The target was a bacterial DUF2924 domain-containing protein.

Target sequence: MIETHQGRKMMTHSEAVRMVRGKRNAERRKVGNNTYAEILSDGSVGIMLHSTYVVKIHEDGTYTLNSGGWQTLTTKDRINQYSPRYVFQKNYEWFVKINDKPYPFLDGMVVS

Starting antibody Fv, numbered sequentially along each chain: VH: EVQLQQSGPELVKPGASVKMSCKASGYTFTHYAIHWVKQKPGQGLEWIGYILPKVGLAKYNEKFKGKATLTSDKSSSTAYMELSSLASEDSAVYYCARFKNNGGFAYWGQGTLVTVSA VL: NIMMTQSPSSLAVSAGEKVTMSCKSSQSRKLKQNLKGSFAWYQQKPGQSPKLLIYWASKRDSGVPDRFTGSGSGTDFTLTISSVQAEDLAVYYCHQHLKGTTFGGGTKLEIK

This is the structural model for those sequences.
């Protein structure tokens, strides 16, 4: 399966900041099961699954992806909710689809 | 090229306030936070906080809440830090710095020396 | 919060020698997280601003010579200079930005 997020509208940094702050000016907000959005000390908005920031949303429109060493179905699902590029598994290895071409998934990779 | 140009040194008396600037160039100012870092003479680096120019949000190290106030002016691509109620422990060089998205502070200003003297 | 302890605090070596310095994080049991994706090393020469050397624990910033090698994961990190040169006279700082932003106390390197 080689599906991409091409053409899909992803949450921007400004939108993420507003969503996290809400009416109470919070710095952290639950966005799903074991999943929080947090305004981080590096200026990004991090999507935390359990204790791992699996996506960081940056002001310049880029995104940092990270499995934290946990390449599970849940982790992949949470990354795909916030990543502009589709993460998929083939032969027990993770890949990222960019312009219809698969690349190996690497923790810390930056996508747009 | 990315550059952060800071305002000149300040000599101030205890109890006063000082406001310093960090003028950014060579990139889209609203795309990156501007961070501030303190370094006392002969000592290490201490993070103060950041300002997000696009949304106008400041985040502070708890130690510096009430001491530092971070603002920015998008039209001049300039970030500001004001230090209030100055005391001798506030004598330091203050840097502004910017992250690169995939790693740490890649860009630093030249620093602003603040000297608090009776 | 995450505290960073560097060792040694200072050392002096002859040009051409190998130098290894350490940075260890002090985390509570609840915050026991891998800092690799949020870990950096800086060089600060006398009278200058800090300069980024290594990010993501092991990736060299642009223009950083190959003699600088970062390694480690989890809570323990190492900066190695394989053949020290006179221009490497500096204080070296480690830095984490996962939870807050914390710098180590520095390792001062002198060349004899």
């Amino acid at each position: 399966m080689i599906e991409t997020h091409q053409g899909r509208k992803m949450m921007t940094h400004s939108e993420a900041v507003r969503m996290v702050r809400g009416k109470r000016n919070a710095e952290r907000r639950k966005v799903g099961n074991n999943t929080y959005a947090e305004i981080l000390s590096d200026g990004s908005v991090g999507i935390m699954l359990h204790s791992t920031y699996v996506v960081k949303i940056h002001e310049d429109g880029t995104y940092t992806l990270n499995s934290g060493g946990w390449q599970t179905l849940t982790t992949k699902d949470r990354i795909n909710q916030y990543s502009p590029r589709y993460v998929f598994q083939k032969n027990y290895e993770w890949f990222v689809k960019i312009n219809d071409k698969p690349y190996p998934f690497l923790d810390g990779m930056v996508v747009s | 090229e990315v550059q952060l140009q800071q305002s000149g040194p300040e000599l101030v008396k205890p109890g006063a306030s000082v406001k310093m600037s960090c003028k950014a160039s060579g990139y889209t100012f609203t795309h990156y936070a501007i961070h501030w870092v303190k370094q006392k003479p002969g000592q290490g680096l201490e993070w103060i906080g950041y300002i997000l120019p696009k949304v106008g949000l400041a985040k502070y190290n708890e130690k510096f809440k009430g001491k530092a106030t971070l603002t920015s002016d998008k039209s001049s691509s300039t970030a500001y830090m004001e230090l209030s109620s100055l005391a001798s422990e506030d004598s330091a060089v203050y840097y502004c710095a910017r992250f690169k998205n995939n790693g740490g502070f890649a860009y630093w200003g030249q620093g602003t020396l603040v000297t608090v003297s009776a | 919060n995450i505290m960073m302890t560097q060792s040694p605090s200072s050392l002096a070596v002859s040009a051409g020698e190998k130098v290894t310095m350490s940075c260890k994080s002090s985390q509570s049991r609840k915050l026991k997280q891998n800092l690799k994706g949020s870990f950096a090393w800086y060089q600060q020469k006398p009278g200058q601003s800090p300069k980024l050397l290594i990010y993501w624990a092991s990736k060299r910033d642009s223009g950083v010579p190959d003699r600088f090698t970062g390694s480690g994961s989890g809570t323990d990190f190492t900066l190695t200079i394989s053949s020290v040169q006179a221009e490497d006279l500096a204080v070296y700082y480690c830095h984490q930005h996962l939870k807050g932003t914390t710098f180590g106390g520095g390792t001062k390197l002198e060349i004899k």

All structures and effects on binding were computed predictions, not measurements.

## Candidate 1

Heavy-chain K54N was predicted to be tolerated, with no clear change in binding. In CDR-H2, the lysine had only grazed target S14 and E59. The shorter asparagine hydrogen-bonded to target H13, and heavy-chain K59 gained a bond to the target I39 backbone. These additions brought no evident benefit, and the starting design remained the current lead.

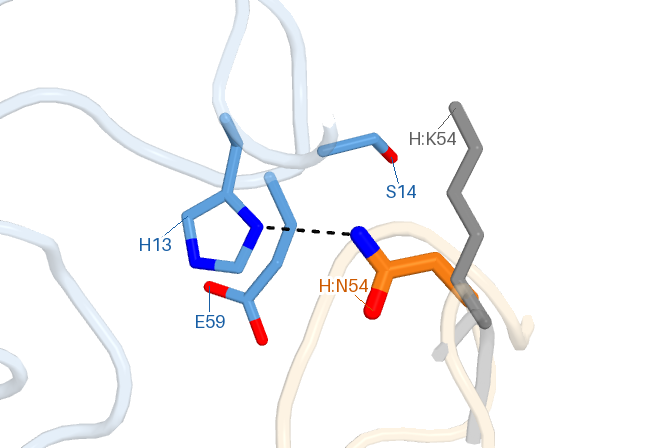
Heavy-chain K54N is shown with target H13, S14 and E59, with the old side chain gray, the new one orange and target residues blue. Here and below, any dashes link polar atoms that lie close in one sampled model; the description keeps to bonds found in a majority of the models.

## Candidate 2

Light-chain G100V was predicted to improve binding greatly. This CDR-L3 position lost its backbone hydrogen bond to target S41, which valine scarcely contacted. However, heavy-chain Y32 gained a backbone bond to target E59, and heavy-chain N102 packed against target T64 and bonded to the G108 backbone. Valine restricts backbone motion more than glycine, so it may have helped indirectly by settling the loop. This candidate became the current lead.

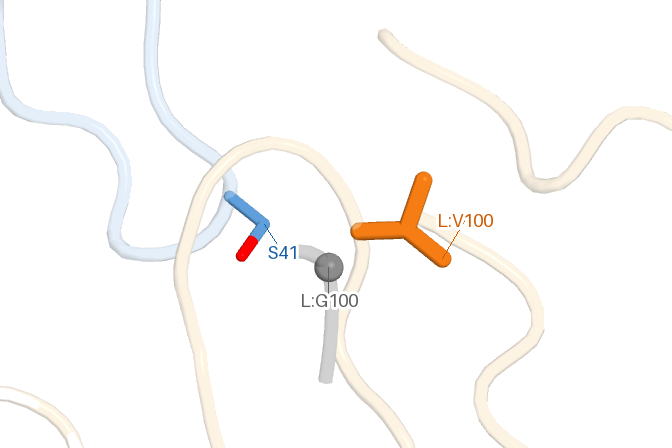
Light-chain G100V is shown with target S41.

## Candidate 3

Heavy-chain N102L + light-chain K32R was predicted to be damaging and was dropped. In CDR-H3, leucine gave up the asparagine's contacts with target T64 and G108 and merely brushed V110. In CDR-L1, arginine kept the backbone bond to target S51 and added packing against H50 and W70. Removing the polar amide was the likelier cause, although neither mutation was tested alone.

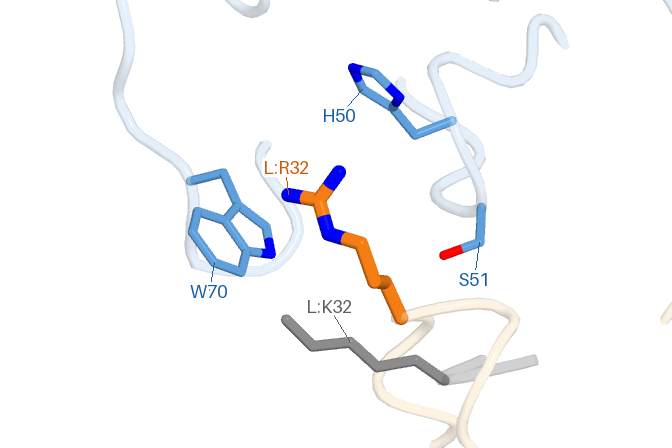
Light-chain K32R is shown with target H50, S51 and W70.

## Candidate 4

Predicted binding was impaired by heavy-chain H35K + N101T, and the current lead stood. In CDR-H1, the histidine had packed against target D42, whereas lysine left that residue and formed no salt bridge. In CDR-H3, threonine retained contacts with target H58 and D60 and reached V110, but lost the hydrogen bond to T62. Either loss could have contributed.

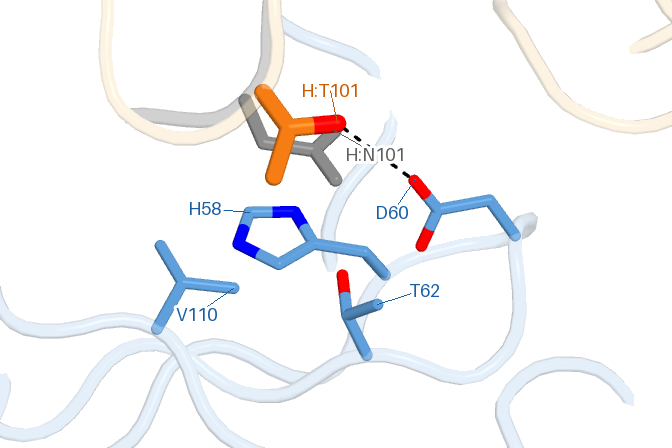
Heavy-chain N101T is shown with target H58, D60, T62 and V110.

## Candidate 5

Heavy-chain Y50I was predicted to be severely damaging and was discarded. The CDR-H2 tyrosine had hydrogen-bonded to the target L40 backbone while lying against S41 and G43. Isoleucine packed only against target D42, and heavy-chain H31 and Y32 lost their contacts with target D60. This turn in the target appeared to need the broad ring and hydroxyl that isoleucine lacks.

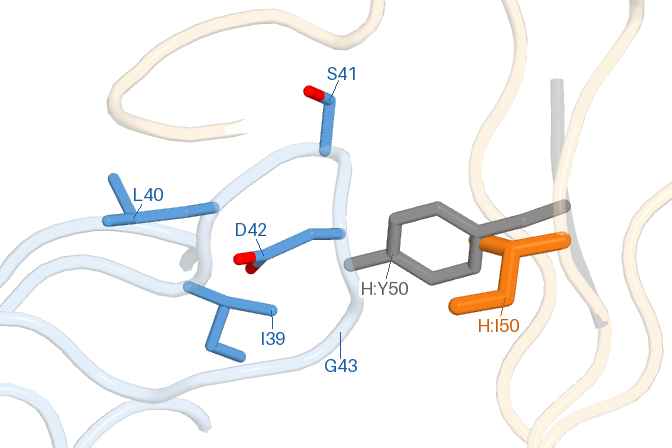
Heavy-chain Y50I is shown with target I39, L40, S41, D42 and G43.

## Candidate 6

For heavy-chain K59H, the prediction was impaired binding. The CDR-H2 lysine had formed a salt bridge with target E27 and packed along L40 and S41. Histidine, shorter and mostly uncharged, made only marginal contact with these residues, suggesting that both reach and positive charge mattered. The lysine was retained.

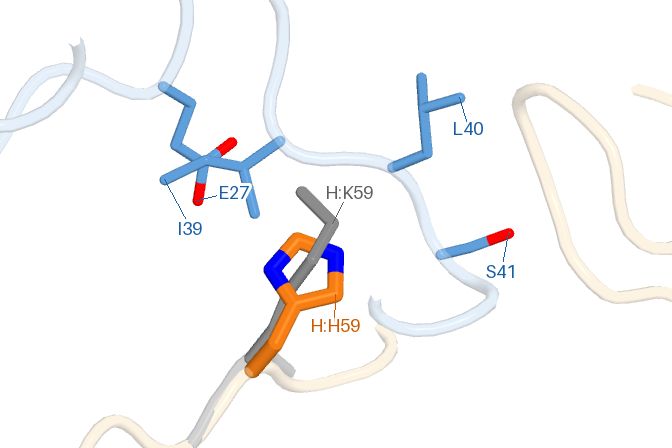
Heavy-chain K59H is shown with target E27, I39, L40 and S41.

## Candidate 7

Light-chain G37R was predicted to be advantageous and became the current lead. The CDR-L1 glycine had made no lasting target contact, whereas arginine hydrogen-bonded to the target D107 backbone and packed against G108. Light-chain Q33 also gained a bond to target S51, and heavy-chain N102 to target H58. The long hydrogen-bond donor apparently bridged a gap, outweighing the loss of bonds from heavy-chain Y32 to target E59 and D60.

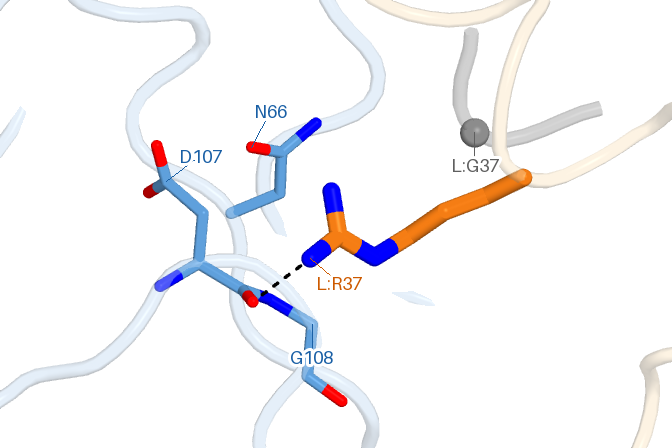
Light-chain G37R is shown with target N66, D107 and G108.

## Candidate 8

Heavy-chain T30E + light-chain L98I was predicted to impair binding and was not kept. The CDR-H1 glutamate, like threonine, hardly met target E59. The CDR-L3 isoleucine preserved leucine's backbone bonds to target S41 and packing against Y53, but light-chain T101 lost its backbone bond to S41. A loop shift caused by isoleucine's branching and repulsion between the glutamates were both possible, and the contacts did not distinguish them.

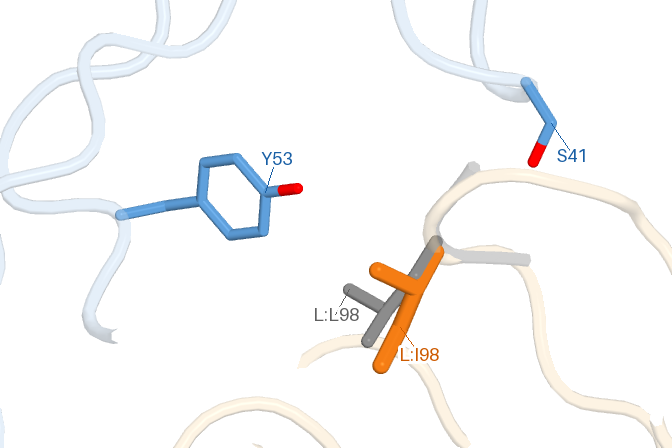
Light-chain L98I is shown with target S41 and Y53.

## Candidate 9

Heavy-chain A33K was predicted to be highly damaging. The CDR-H1 alanine had bonded to target E59 through its backbone. The mutant could not be placed reliably on the target, so its contacts were unknown, but a long, charged side chain may not have fitted here. The current lead was unchanged.

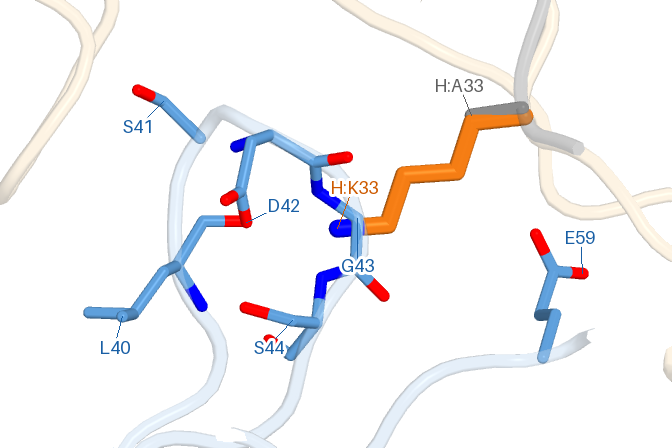
Heavy-chain A33K, laid onto the earlier design's pose, is shown with target L40, S41, D42, G43, S44 and E59.

## Candidate 10

With light-chain L31F, binding was predicted to be impaired, so leucine stayed. Phenylalanine kept this CDR-L1 position against target S51 and additionally reached M48. However, light-chain Q33 lost its hydrogen bonds to target S51 and T52. The bulkier ring may have displaced the loop, trading polar contacts for less useful packing.

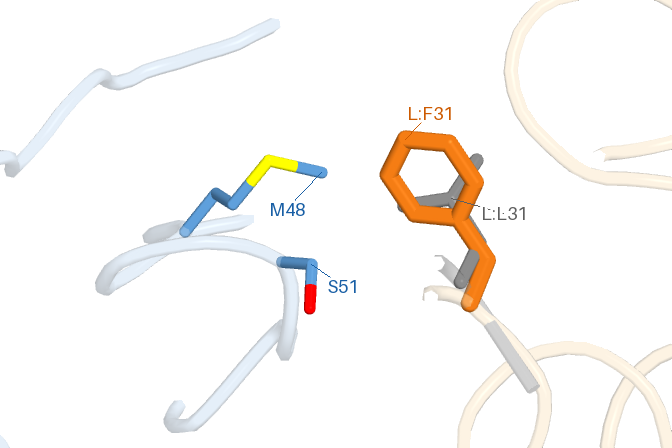
Light-chain L31F is shown with target M48 and S51.

## Candidate 11

A large impairment of binding was predicted for heavy-chain L52V, which was rejected. The CDR-H2 leucine had packed against target H13, G43 and E59, but valine reached only E59. Light-chain Q33 also lost its bonds to target S51 and T52. The shorter side chain probably underfilled the site and shifted the Fv's seating.

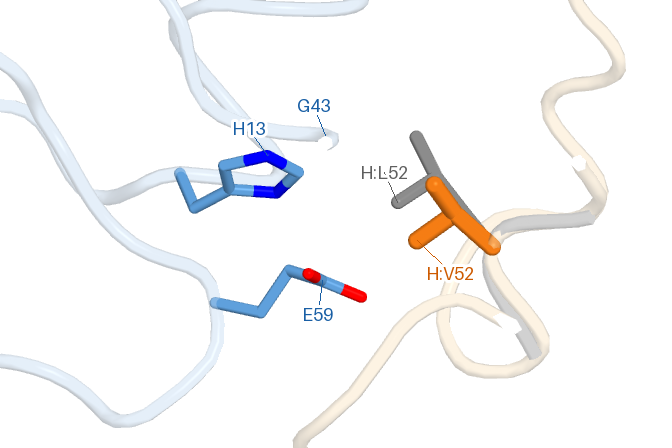
Heavy-chain L52V is shown with target H13, G43 and E59.

## Candidate 12

Heavy-chain H31N + light-chain K99R was predicted to improve binding and became the current lead. In CDR-H1, asparagine kept the packing against target D60 and added a bond between their backbones. In CDR-L3, arginine retained the salt bridge with target E38 and, despite still lying near positively charged R28, added a hydrogen bond to Y53. Heavy-chain Y32 regained its bond to target D60, and heavy-chain K54 bonded to the target E59 backbone. The richer polar network plausibly explained the gain, but neither mutation could be credited separately.

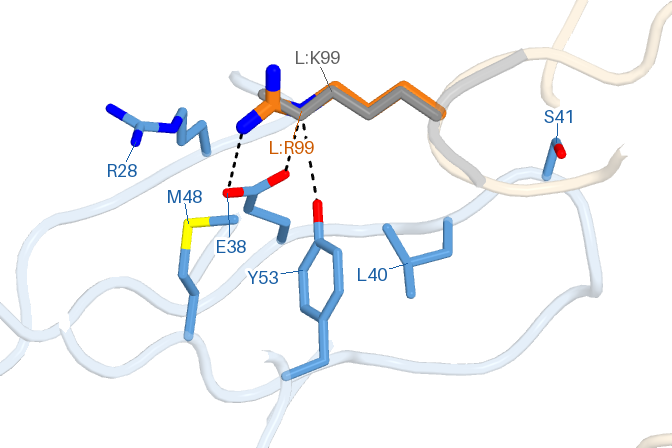
Light-chain K99R is shown with target R28, E38, L40, S41, M48 and Y53.

## Candidate 13

Light-chain K30R was predicted to be tolerated, without displacing the current lead. Both residues bonded to target S51 through the CDR-L1 backbone, and arginine added packing there. A backbone interaction and an unchanged charge were consistent with the neutral result.

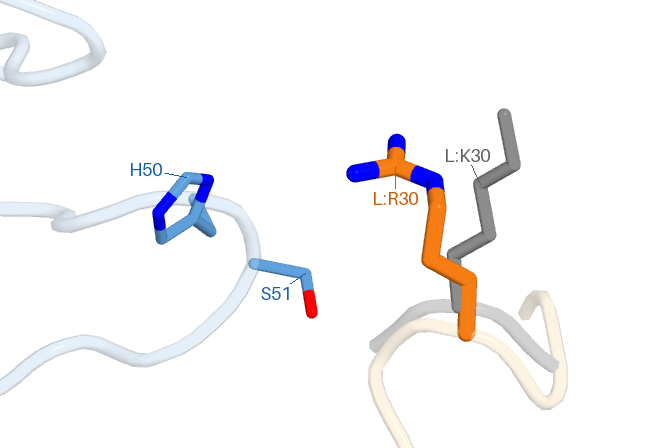
Light-chain K30R is shown with target H50 and S51.

## Candidate 14

The prediction for heavy-chain Y32R + H35L was damaging, and the pair was set aside. In CDR-H1, arginine exchanged the tyrosine's hydrogen bond and packing with target D60 for a salt bridge, while leucine lost the histidine's contact with target D42. Heavy-chain N31 also lost its backbone bond to target D60, and heavy-chain K59 its packing along target L40 and S41. The new charge pair apparently did not offset these losses, though responsibility could not be assigned to either mutation.

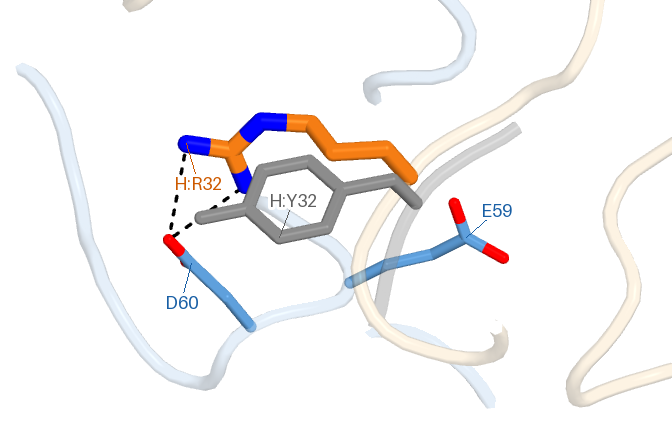
Heavy-chain Y32R is shown with target E59 and D60.

## Candidate 15

Light-chain N34V + H97R was predicted to impair binding severely and was not adopted. In CDR-L1, valine still packed against target Y53 but could not replace the amide's bonds to the S51 and Y53 backbone. In CDR-L3, arginine kept the packing against target D42 and added a salt bridge, but approached positively charged target K56. Heavy-chain K54 also disengaged from target E59. Lost hydrogen bonds and charge repulsion may both have contributed.

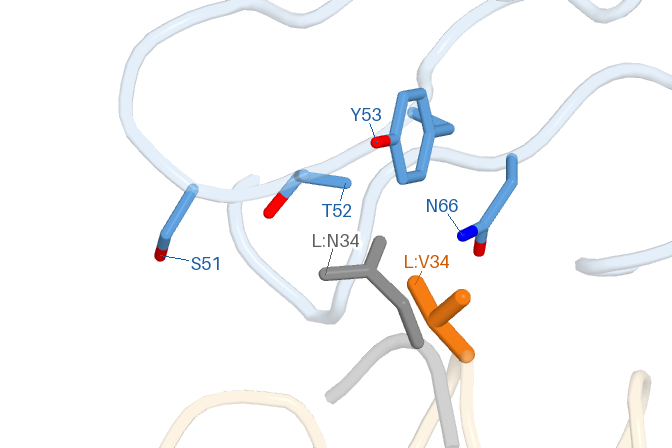
Light-chain N34V is shown with target S51, T52, Y53 and N66.

## Candidate 16

Heavy-chain F105I was predicted to be tolerated. Neither hydrophobic residue made sustained target contact from this CDR-H3 position. Light-chain R99 lost its bond to target Y53 at no clear cost, and the current lead was kept.

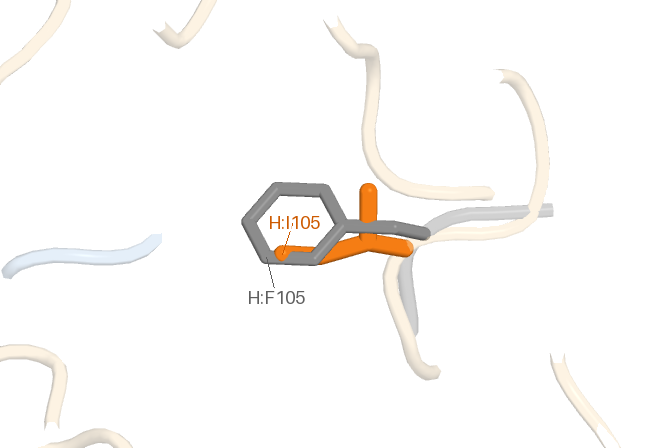
Heavy-chain F105I is shown, with no target residue close enough to draw.

## Candidate 17

Predicted binding was essentially unchanged by heavy-chain T30N. Both small polar residues only skimmed target E59 from CDR-H1, suggesting a peripheral position. The mutation was not carried forward.

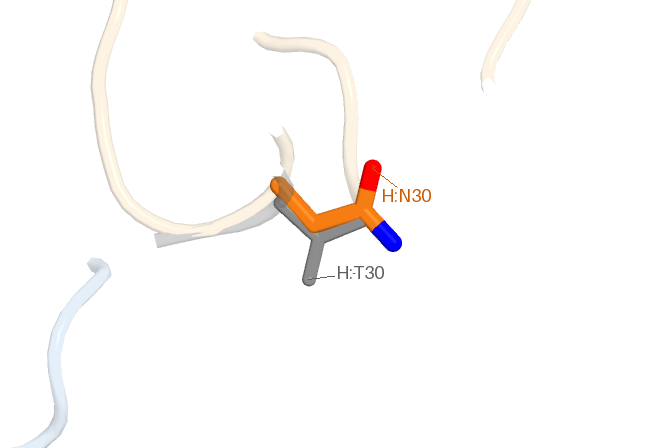
Heavy-chain T30N is shown, with no target residue near enough to draw.

## Final design

Candidate 12 was the best overall, combining heavy-chain H31N with light-chain G37R + K99R + G100V. It was predicted to bind far better than the starting design, with a confidently modelled interface.

Final sequences: VH: EVQLQQSGPELVKPGASVKMSCKASGYTFTNYAIHWVKQKPGQGLEWIGYILPKVGLAKYNEKFKGKATLTSDKSSSTAYMELSSLASEDSAVYYCARFKNNGGFAYWGQGTLVTVSA VL: NIMMTQSPSSLAVSAGEKVTMSCKSSQSRKLKQNLKRSFAWYQQKPGQSPKLLIYWASKRDSGVPDRFTGSGSGTDFTLTISSVQAEDLAVYYCHQHLRVTTFGGGTKLEIK

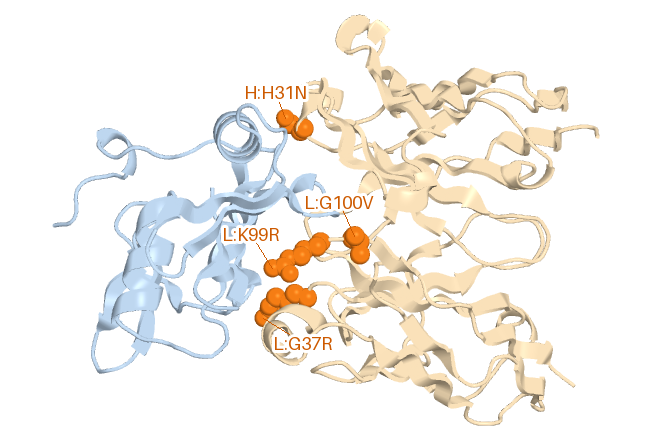
The final complex is shown with the target pale blue, the binder pale orange and the side chains that differ from the start as orange spheres.

The predictions favored a close fit around target L40–G43, supported by an aromatic hydrogen-bond donor at heavy-chain 50, leucine's reach at heavy-chain 52 and a small residue at heavy-chain 33. Light-chain 98, 100 and 101 all bonded to target S41 through their backbones in the final model, with valine preferred to glycine at 100. Long, positive side chains suited heavy-chain 59, facing target E27, and light-chain 37, facing target D107 and G108.

The best model also placed neutral polar residues at heavy-chain 31 and 32 against target D60, heavy-chain 102 against target H58 and T64, and light-chain 33 and 34 along target S51–Y53. Histidines at heavy-chain 35 and light-chain 97 met target D42, and arginine at light-chain 99 paired with target E38. These preferences were less certain, because the positions were mutated only in pairs or not at all.

The predictions argued against shortening heavy-chain 50, 52 or 59, enlarging heavy-chain 33 or light-chain 31 and, more tentatively, replacing hydrogen-bonding amides with hydrophobic groups. An added salt bridge or packing contact was not enough to favor a design that lost the surrounding hydrogen bonds.